Scientist: The target is a VOC domain-containing protein from Peptoniphilus: MTPLTMTLGVEDVQSALYFYGDLFPVEINERQEKEGEILSARLTLFHIPFELVRDPRGPLADNGGITFTVEVEEDHLETLYDDALERDALPLLEPCFSGDGTLKTALFLDPFGFKWALTATVRC

The starting binder is a nanobody, numbered sequentially along its chain: DVQLQESGGGLVQAGGSLRLSCAASGSTSSINNRGWWRQAPGKEREFVARIFSGGLTDLADSVKGRFTISIDSAENTLALQMNRLKPEDTAVYYCFARQGKDYWGQGTQVTVSS

Backbone model:
Amino acid sequence: MTPLTMTLGVEDVQSALYFYGDLFPVEINERQEKEGEILSARLTLFHIPFELVRDPRGPLADNGGITFTVEVEEDHLETLYDDALERDALPLLEPCFSGDGTLKTALFLDPFGFKWALTATVRC
Amino acid sequence: DVQLQESGGGLVQAGGSLRLSCAASGSTSSINNRGWWRQAPGKEREFVARIFSGGLTDLADSVKGRFTISIDSAENTLALQMNRLKPEDTAVYYCFARQGKDYWGQGTQVTVSS
């Protein structure tokens, strides 16, 4: 594993696990629980280690400067974007093409305050 | 490509138990989650239960405490153990897998007589 882990403070770790596990093929490596509540979880998304930690104050990392970018297949981008919005994400950029038409991009803010970009290479 | 095949449906008296199975074949290594949905006559398809990697589960309120979802990784088989069945549980039960997009089985009928 890399020596770097992305730690996300979220108000409800279980809800975040459901959200990310529904959108992405996350591997949940371990969870720490107390009295039926998940206090933290370690997971791997596309070989990147993440940790979700319960923080009742909400996202501490939402400073407007960090965006997680995921490359997806073109025919899945709009469906994945719509799935995120159905799960209470907020639209930041509707799916659109680059000026030369070779790239499609969408952005959303997840319910936990983190920005995500979806990108796809457009094929003829 | 994921192919899903349900089994284990049937007729059972209220209060009884039934175990559904779903065999998955094809490219299953990157499945987001798997689960069960059901559709009663004249109703919309509704969520029943799902399971994520690491054993995290999510069950509909109407089945919590009565249904248990599990996966046998060695046989790549999803199971739904249904206990204390009620007539309201009567429906066609569909196996479900999310892997970028949604894959569905053909459905298996569960009928709970009063």
């Amino acid at each position: 594993m890399t020596p770097l882990t992305m730690t996300l403070g979220v108000e409800d770790v279980q809800s975040a696990l459901y959200f990310y596990g529904d959108l992405f093929p996350v591997e949940i490596n371990e969870r720490q629980e107390k009295e039926g509540e998940i206090l933290s979880a370690r997971l791997t998304l596309f070989h990147i280690p993440f940790e979700l930690v319960r923080d009742p104050r909400g996202p501490l990392a939402d400073n407007g400067g960090i965006t997680f970018t995921v490359e997806v297949e073109e025919d899945h981008l709009e469906t994945l974007y719509d799935d995120a919005l159905e799960r209470d994400a907020l639209p930041l950029l509707e799916p659109c093409f680059s000026g030369d038409g070779t790239l499609k991009t969408a952005l959303f803010l997840d319910p936990f305050g983190f920005k995500w970009a979806l990108t796809a290479t457009v094929r003829c | 490509d994921v192919q899903l095949q349900e089994s284990g449906g049937g007729l059972v008296q209220a209060g009884g138990s039934l175990r559904l199975s779903c065999a998955a074949s094809g490219s299953t290594s990157s499945i987001n989650n798997r689960g069960w949905w059901r559709q009663a006559p004249g109703k919309e398809r509704e969520f029943v239960a799902r399971i994520f990697s690491g054993g995290l589960t999510d069950l509909a309120d109407s089945v919590k405490g009565r249904f248990t979802i599990s996966i046998d990784s060695a046989e790549n088989t999803l199971a739904l153990q249904m206990n204390r069945l009620k007539p309201e549980d009567t429906a066609v039960y569909y196996c479900f897998a999310r892997q970028g997009k949604d894959y569905w089985g053909q459905g298996t009928q569960v009928t709970v007589s009063s």

Colleague: All structures and binding outcomes here come from computed models, not from measurement.

Scientist: Is the edit S53R predicted to help binding, hinder it, or neither?

Colleague: Hinder it, badly. The binder's S53, in CDR2, hydrogen-bonds to the backbone of target V26 and I28. With arginine, the model finds no convincing way to dock the binder. Such a long side chain may not fit so close to the target's backbone.

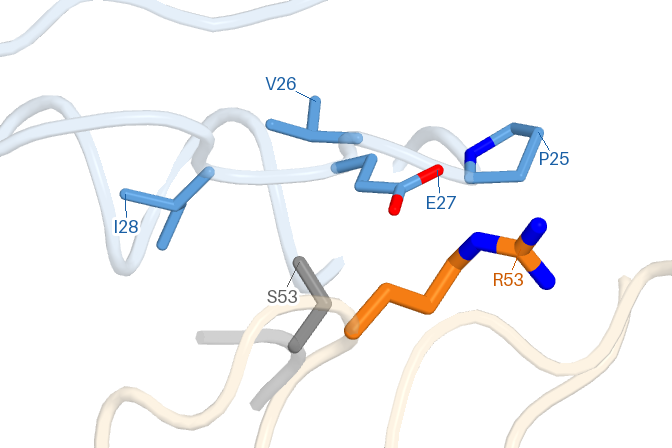
S53R beside target P25, V26, E27 and I28, with the old side chain gray, the new one orange and target residues blue. These views use one predicted model apiece and draw its polar contacts as dashes; the discussion ignores those that don't recur across predictions.

Scientist: Is predicted binding better after L56N, or not?

Colleague: It's far worse. L56, in CDR2, nestles against target L17, Y18, I28 and R31, and the variant has no reliable pose. Asparagine is similar in size but polar, so it probably makes a poor partner for this largely hydrophobic patch.

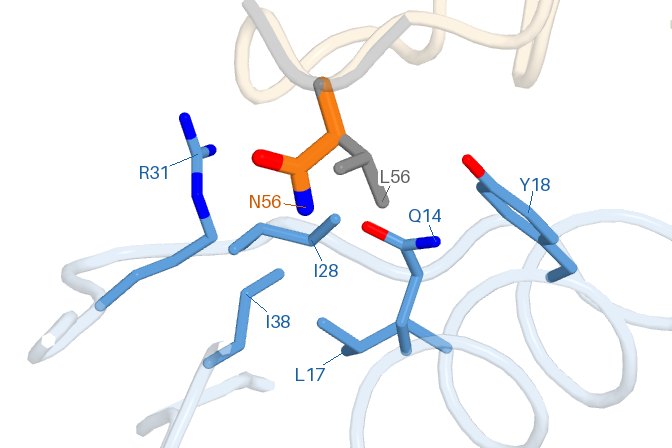
L56N laid onto the earlier design's pose, with target L17, Y18, I28 and R31.

Scientist: Is the N32K candidate modelled as stronger or weaker than the incumbent, our best design so far?

Colleague: Much weaker. N32, in CDR1, hydrogen-bonds to the backbone of target D22 and rests against F24 and P25. With lysine, the binder's placement becomes uncertain. Lysine can donate hydrogen bonds too, so the contacts leave the loss unexplained.

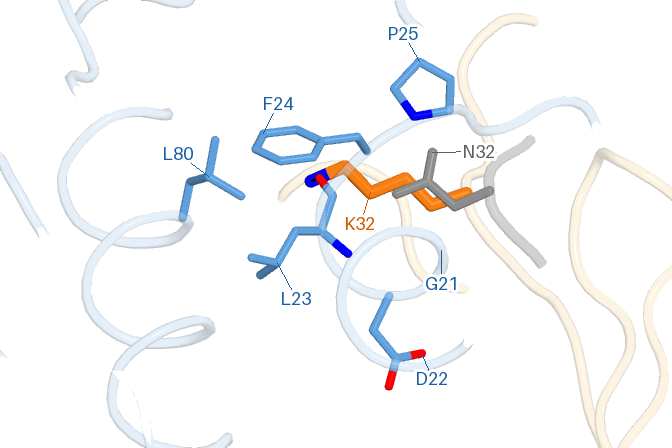
N32K near target D22, L23, F24 and P25.

Scientist: Is S53T+T57K tolerated without loss of predicted affinity?

Colleague: No, it drops. Threonine at 53 leans on target E27 in place of serine's hydrogen bonds to V26 and I28. Position 57 keeps its bond to target Y18, which comes from the binder's backbone. The visible change is at 53, but either edit could be responsible.

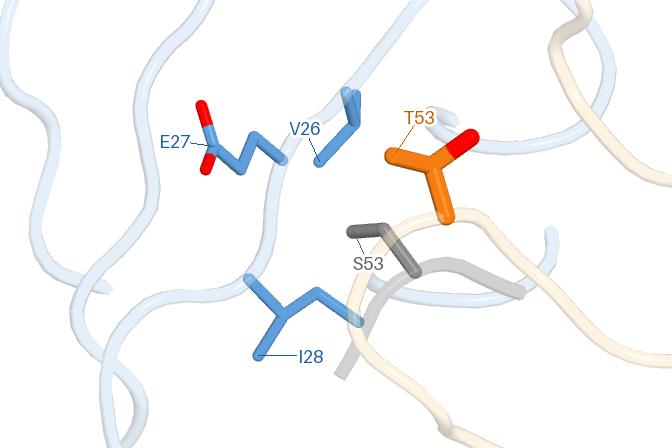
S53T beside target V26, E27 and I28.

Scientist: Is the F52Y+G54Y version expected to be a better binder than the incumbent?

Colleague: No, a far poorer one, with no dependable pose. In CDR2, F52 lies against target Y18 and G21, while the backbone of G54 hydrogen-bonds to target R31. An added hydroxyl at 52 or a whole ring at 54 could crowd the interface, and this pair can't separate the two.

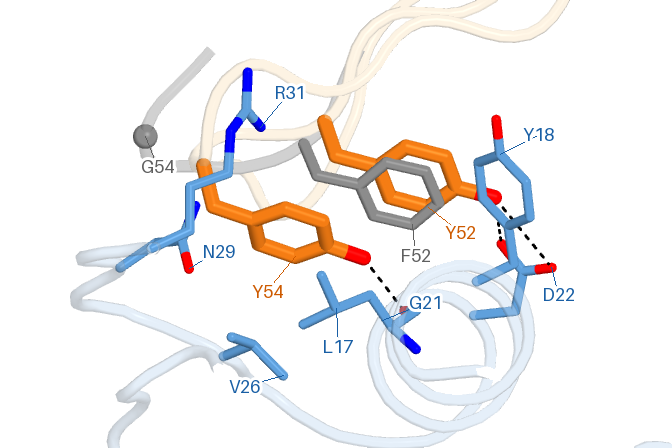
F52Y and G54Y near target Y18, G21, V26 and R31.

Scientist: With D58F, would you predict a stronger or weaker binder?

Colleague: Much weaker. The binder's D58, in CDR2, sits against target Y18. Phenylalanine might seem a natural partner for that ring, yet no credible complex emerges. Extra bulk or the missing charge may be the cause, but the contacts don't say.

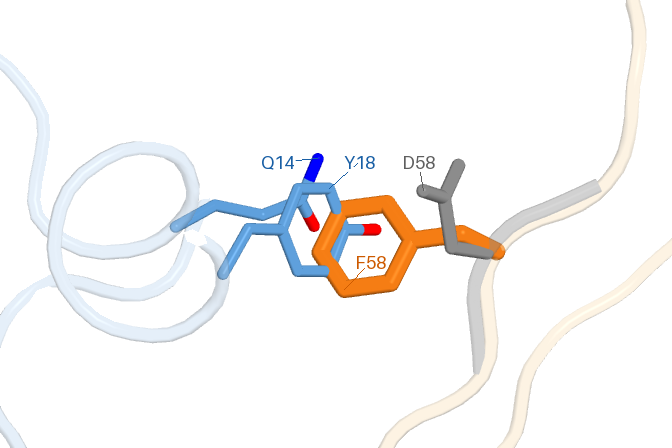
D58F laid onto the earlier design's pose, with target Q14 and Y18.

Scientist: What's the predicted verdict on R50S+S53N: a help, a hindrance, or neither?

Colleague: A large hindrance, and the binder can't be placed with confidence. R50, in CDR2, forms a salt bridge with target D22, which serine cannot do. Asparagine also replaces the serine bonded to the target's backbone. Losing the charge pair is a plausible cause, though it isn't tested alone.

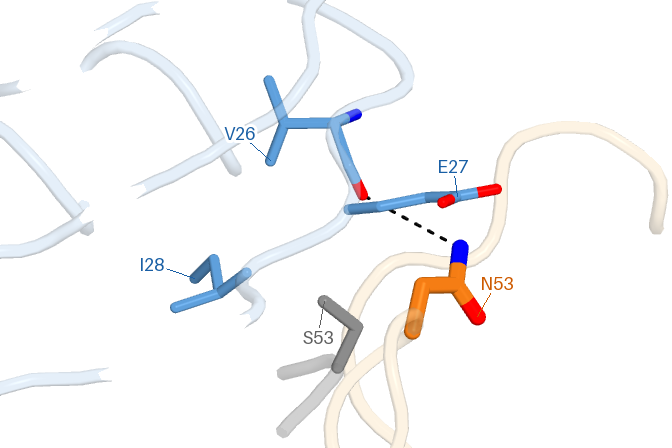
S53N next to target V26, E27 and I28.

Scientist: Does modelled binding improve after G54Q+T57V?

Colleague: No, it falls sharply, and no trustworthy pose remains. Binder G54 and T57 use their backbones to hydrogen-bond to target R31 and Y18. Any new side chain could keep those bonds in principle, so I suspect crowding or an altered loop shape, from either edit.

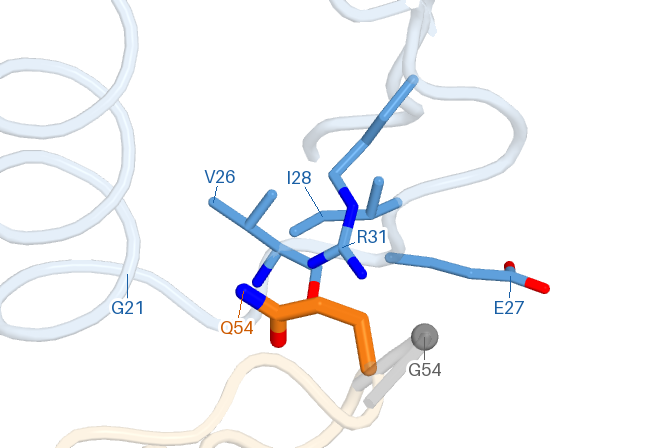
G54Q near target V26, E27, I28 and R31.

Scientist: Does G54P+L56T come out stronger or weaker than the incumbent in the predictions?

Colleague: Far weaker, with the docking unresolved. Proline restricts the backbone where glycine bonds to target R31. Threonine offers less hydrophobic surface than leucine to target L17, Y18 and I28. Either change might be enough.

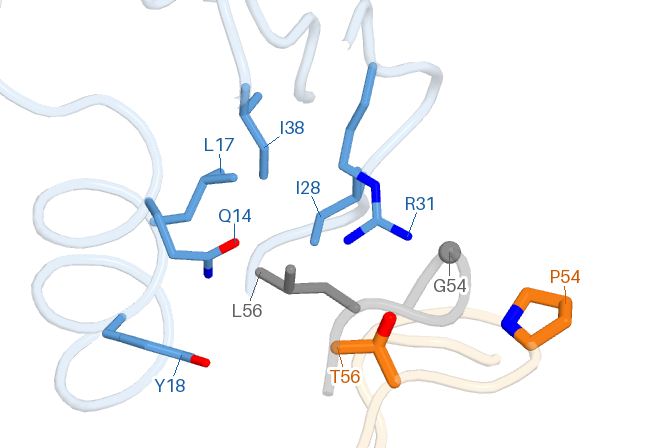
G54P and L56T near target L17, Y18, I28 and R31.

Scientist: Is computed affinity preserved with F52I?

Colleague: No, it falls a long way, and the model settles on no convincing arrangement. Isoleucine is still hydrophobic, but branched. Phenylalanine's flat ring probably suits target Y18 and G21 better, since a glycine leaves the helix backbone open to close contact.

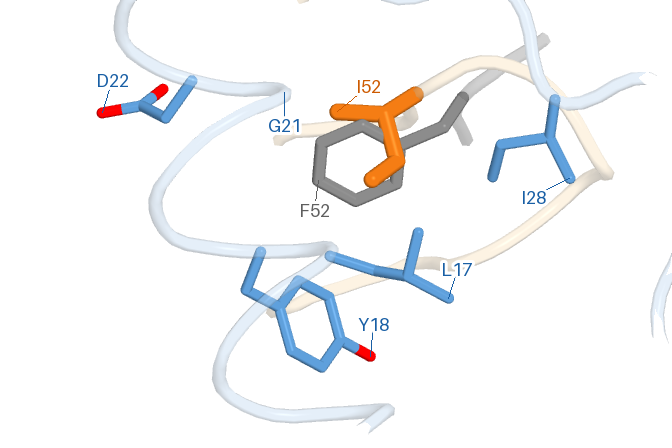
F52I facing target L17, Y18, G21 and D22.

Scientist: Is the F52W version predicted to beat the incumbent?

Colleague: No, it's a much poorer binder, again without a reliable pose. Tryptophan keeps an aromatic surface to offer target Y18 and G21, but a larger one. Together with the isoleucine result, that suggests this spot selects for size and shape.

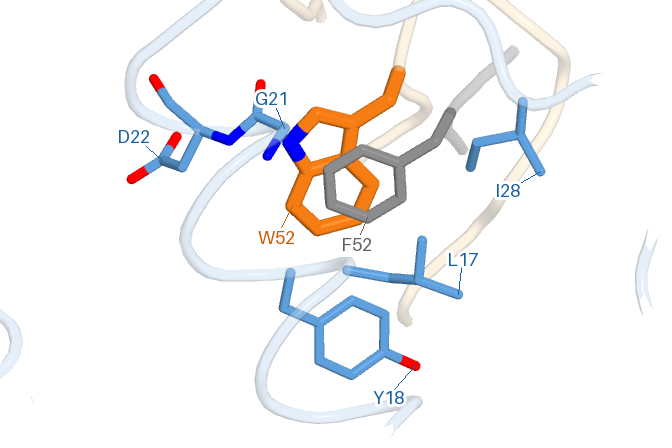
F52W facing target L17, Y18, G21 and D22.

Scientist: If K101Y is made, would you expect stronger or weaker binding?

Colleague: Stronger, by the prediction. K101, in CDR3, has no consistent contact with the target, whereas tyrosine settles against H76, on a different target helix from Y18. The ring appears to add contact where lysine offers little. This candidate becomes the incumbent.

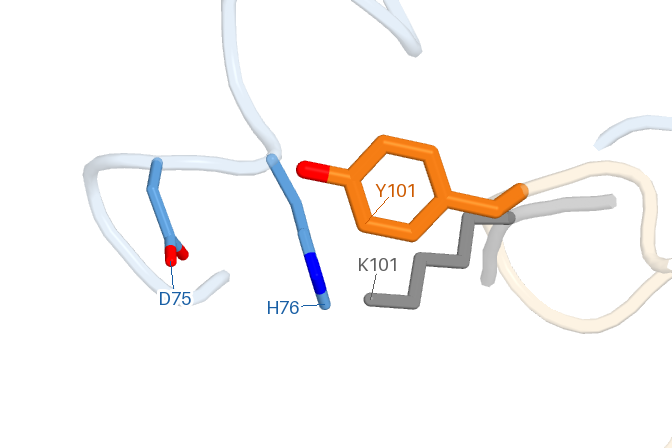
K101Y beside target D75 and H76.

Scientist: And R98K+G100I: a predicted help, a hindrance, or neither?

Colleague: A help. In CDR3, R98 forms salt bridges with target D22 and D83, bonds to D22's backbone, and lies near the like-charged R87. Lysine keeps only the D83 bridge. Meanwhile G100 merely grazes target T79 and D83, but isoleucine presses against H76. That added packing may outweigh the lost contacts, though neither edit can be credited alone. Both join K101Y in the incumbent.

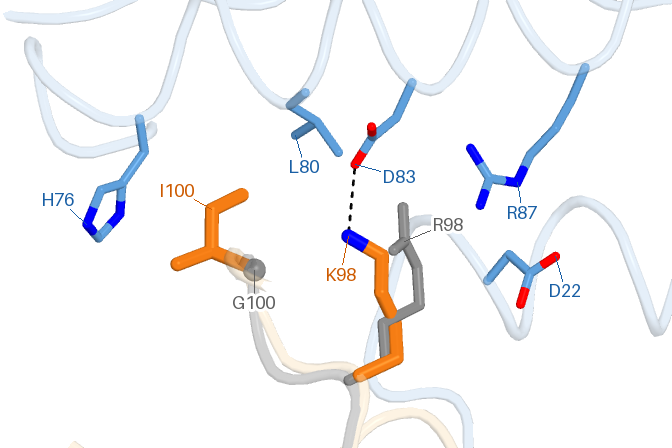
R98K and G100I near target D22, H76, D83 and R87.

Scientist: Is binding computed to be better after F52M+I100F?

Colleague: No, far worse, and the binder shifts. Position 52 moves from target Y18 and G21 to L17, V26 and I28. Position 100 leaves target H76 for P25, F46, V70 and V72. Binder N32 and R50 pick up other contacts, but N32 loses its hydrogen bonds to the backbone of target D22 and L23. The new hydrophobic contacts apparently don't make up for the original fit, and either edit could drive the move.

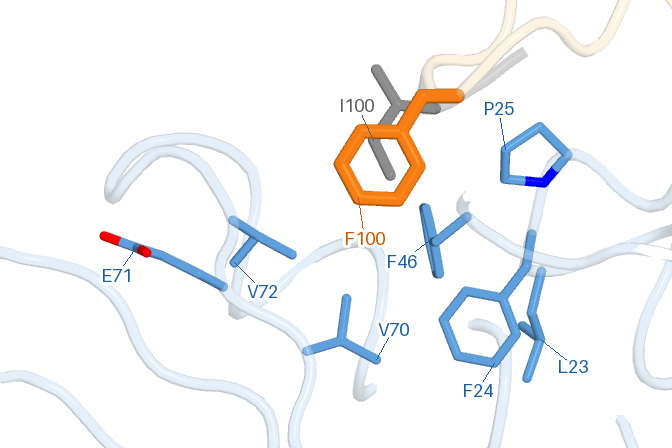
I100F with the old binder laid onto the new pose, near target P25, F46, V70 and V72.

Scientist: Is the S53D candidate modelled as stronger or weaker than the incumbent?

Colleague: Neither, about on par. In this incumbent, S53 only brushes target V26, E27 and I28. Aspartate lies against E27, and its backbone hydrogen-bonds to that of I28. Placing two acids together might offset the new bond. The incumbent stays.

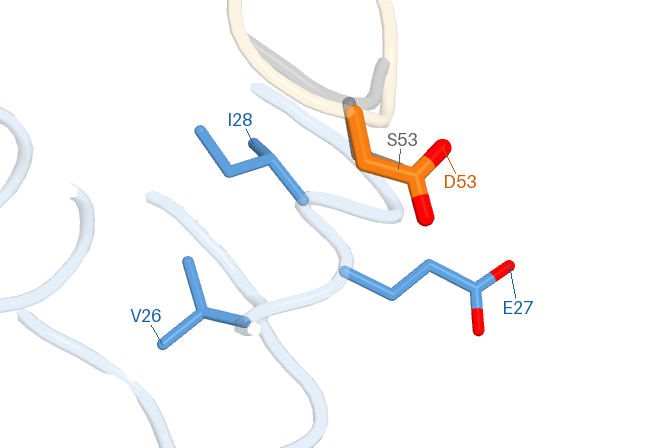
S53D alongside target V26, E27 and I28.

Scientist: Is S53G tolerated without loss of predicted affinity?

Colleague: Yes, it's essentially unchanged. Glycine also makes the backbone-to-backbone bond with target I28. Elsewhere, binder N32 gains contact with target P25, while binder T57 loses its bond to Y18. Serine's side chain seems dispensable in this background, but removing it brings no gain, so it stays.

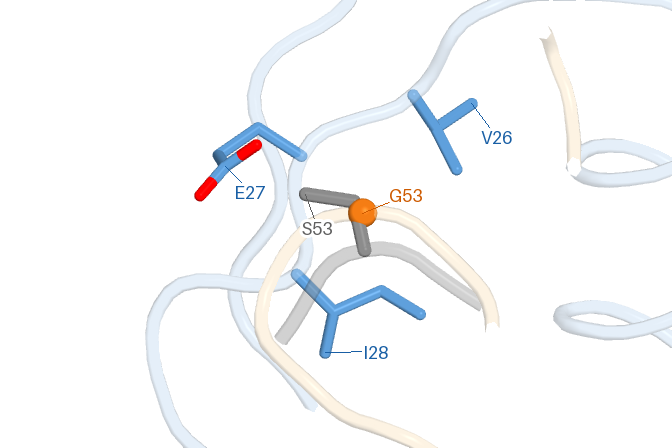
S53G alongside target V26, E27 and I28.

Scientist: Is the N32R version expected to be a better binder than the incumbent?

Colleague: Yes, it's the better binder in the model. Like asparagine, arginine hydrogen-bonds to the backbone of target D22 and L23 and touches F24, and it adds packing against L23. Its broad guanidinium group may suit the backbone carbonyls at this helix end. Lysine's poor showing suggests charge alone isn't enough, although that candidate lacks the CDR3 edits. N32R is carried forward.

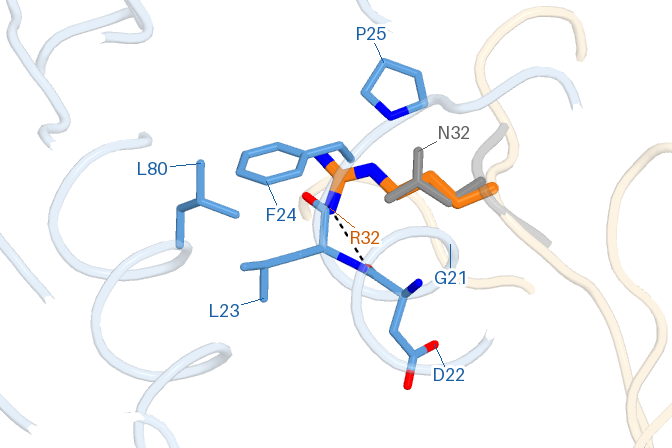
N32R near target D22, L23, F24 and P25.

Scientist: With G54A, would you call predicted binding stronger or weaker?

Colleague: Weaker. Position 54 keeps its backbone bond to target R31, and the new methyl touches target I28, so an added contact is no guarantee of a gain. The loop may need glycine's conformational freedom or its tiny size, which would also fit the candidates carrying tyrosine, glutamine or proline here.

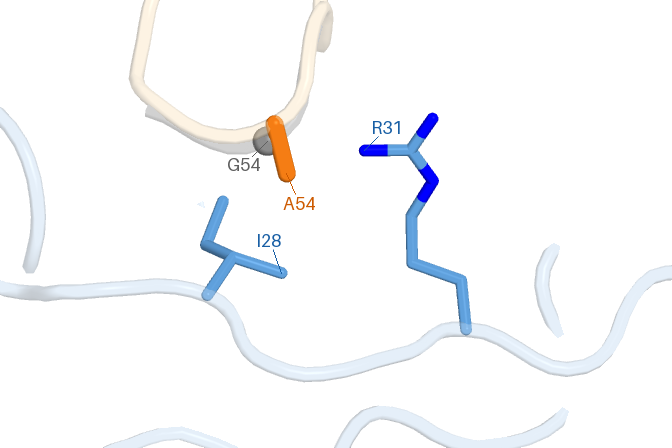
G54A beside target I28 and R31.

Scientist: Which design is best overall?

Colleague: The one carrying N32R+R98K+G100I+K101Y. It is predicted to bind far better than the start, with a confidently modelled interface. Its sequence is: DVQLQESGGGLVQAGGSLRLSCAASGSTSSIRNRGWWRQAPGKEREFVARIFSGGLTDLADSVKGRFTISIDSAENTLALQMNRLKPEDTAVYYCFAKQIYDYWGQGTQVTVSS

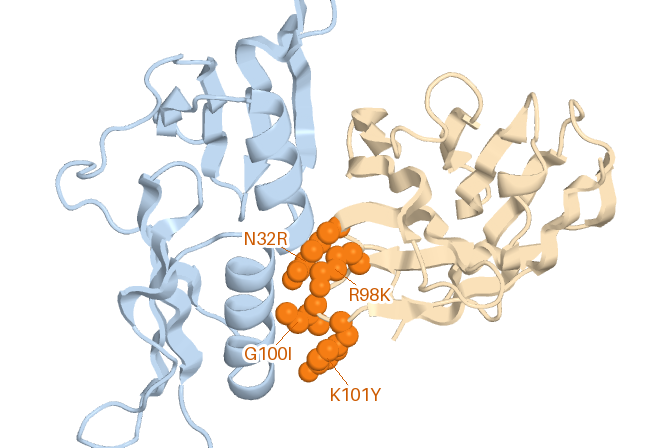
The final complex, with the target pale blue, the binder pale orange and side chains that differ from the start as orange spheres.

Scientist: So what does this target want from a binder?

Colleague: The predictions favor keeping the CDR2 core: phenylalanine at 52 against target Y18 and G21, hydrophobic leucine at 56 against L17, Y18, I28 and R31, glycine at 54, and aspartate at 58. The backbones of binder 54 and 57 supply hydrogen bonds, and 53 can be serine, glycine or aspartate.

Around target D22, they favor arginine at binder 32, reaching the backbone. Binder N33, never varied, bonds to G21 and D22, and binder R50 supplies the salt bridge.

The other gains come from CDR3. In the final model, binder I100 and Y101 cover target H76 and T79, and Y101 also hydrogen-bonds to the backbone of D75. Binder K98 pairs with target D83, though it remains near R87.

The predictions argue against reshaping the ring at 52, arginine at 53, any side chain tried at 54, a polar residue at 56, phenylalanine at 58 and lysine at 32. They favor leaving the close-fitting core alone and adding contact at its edges.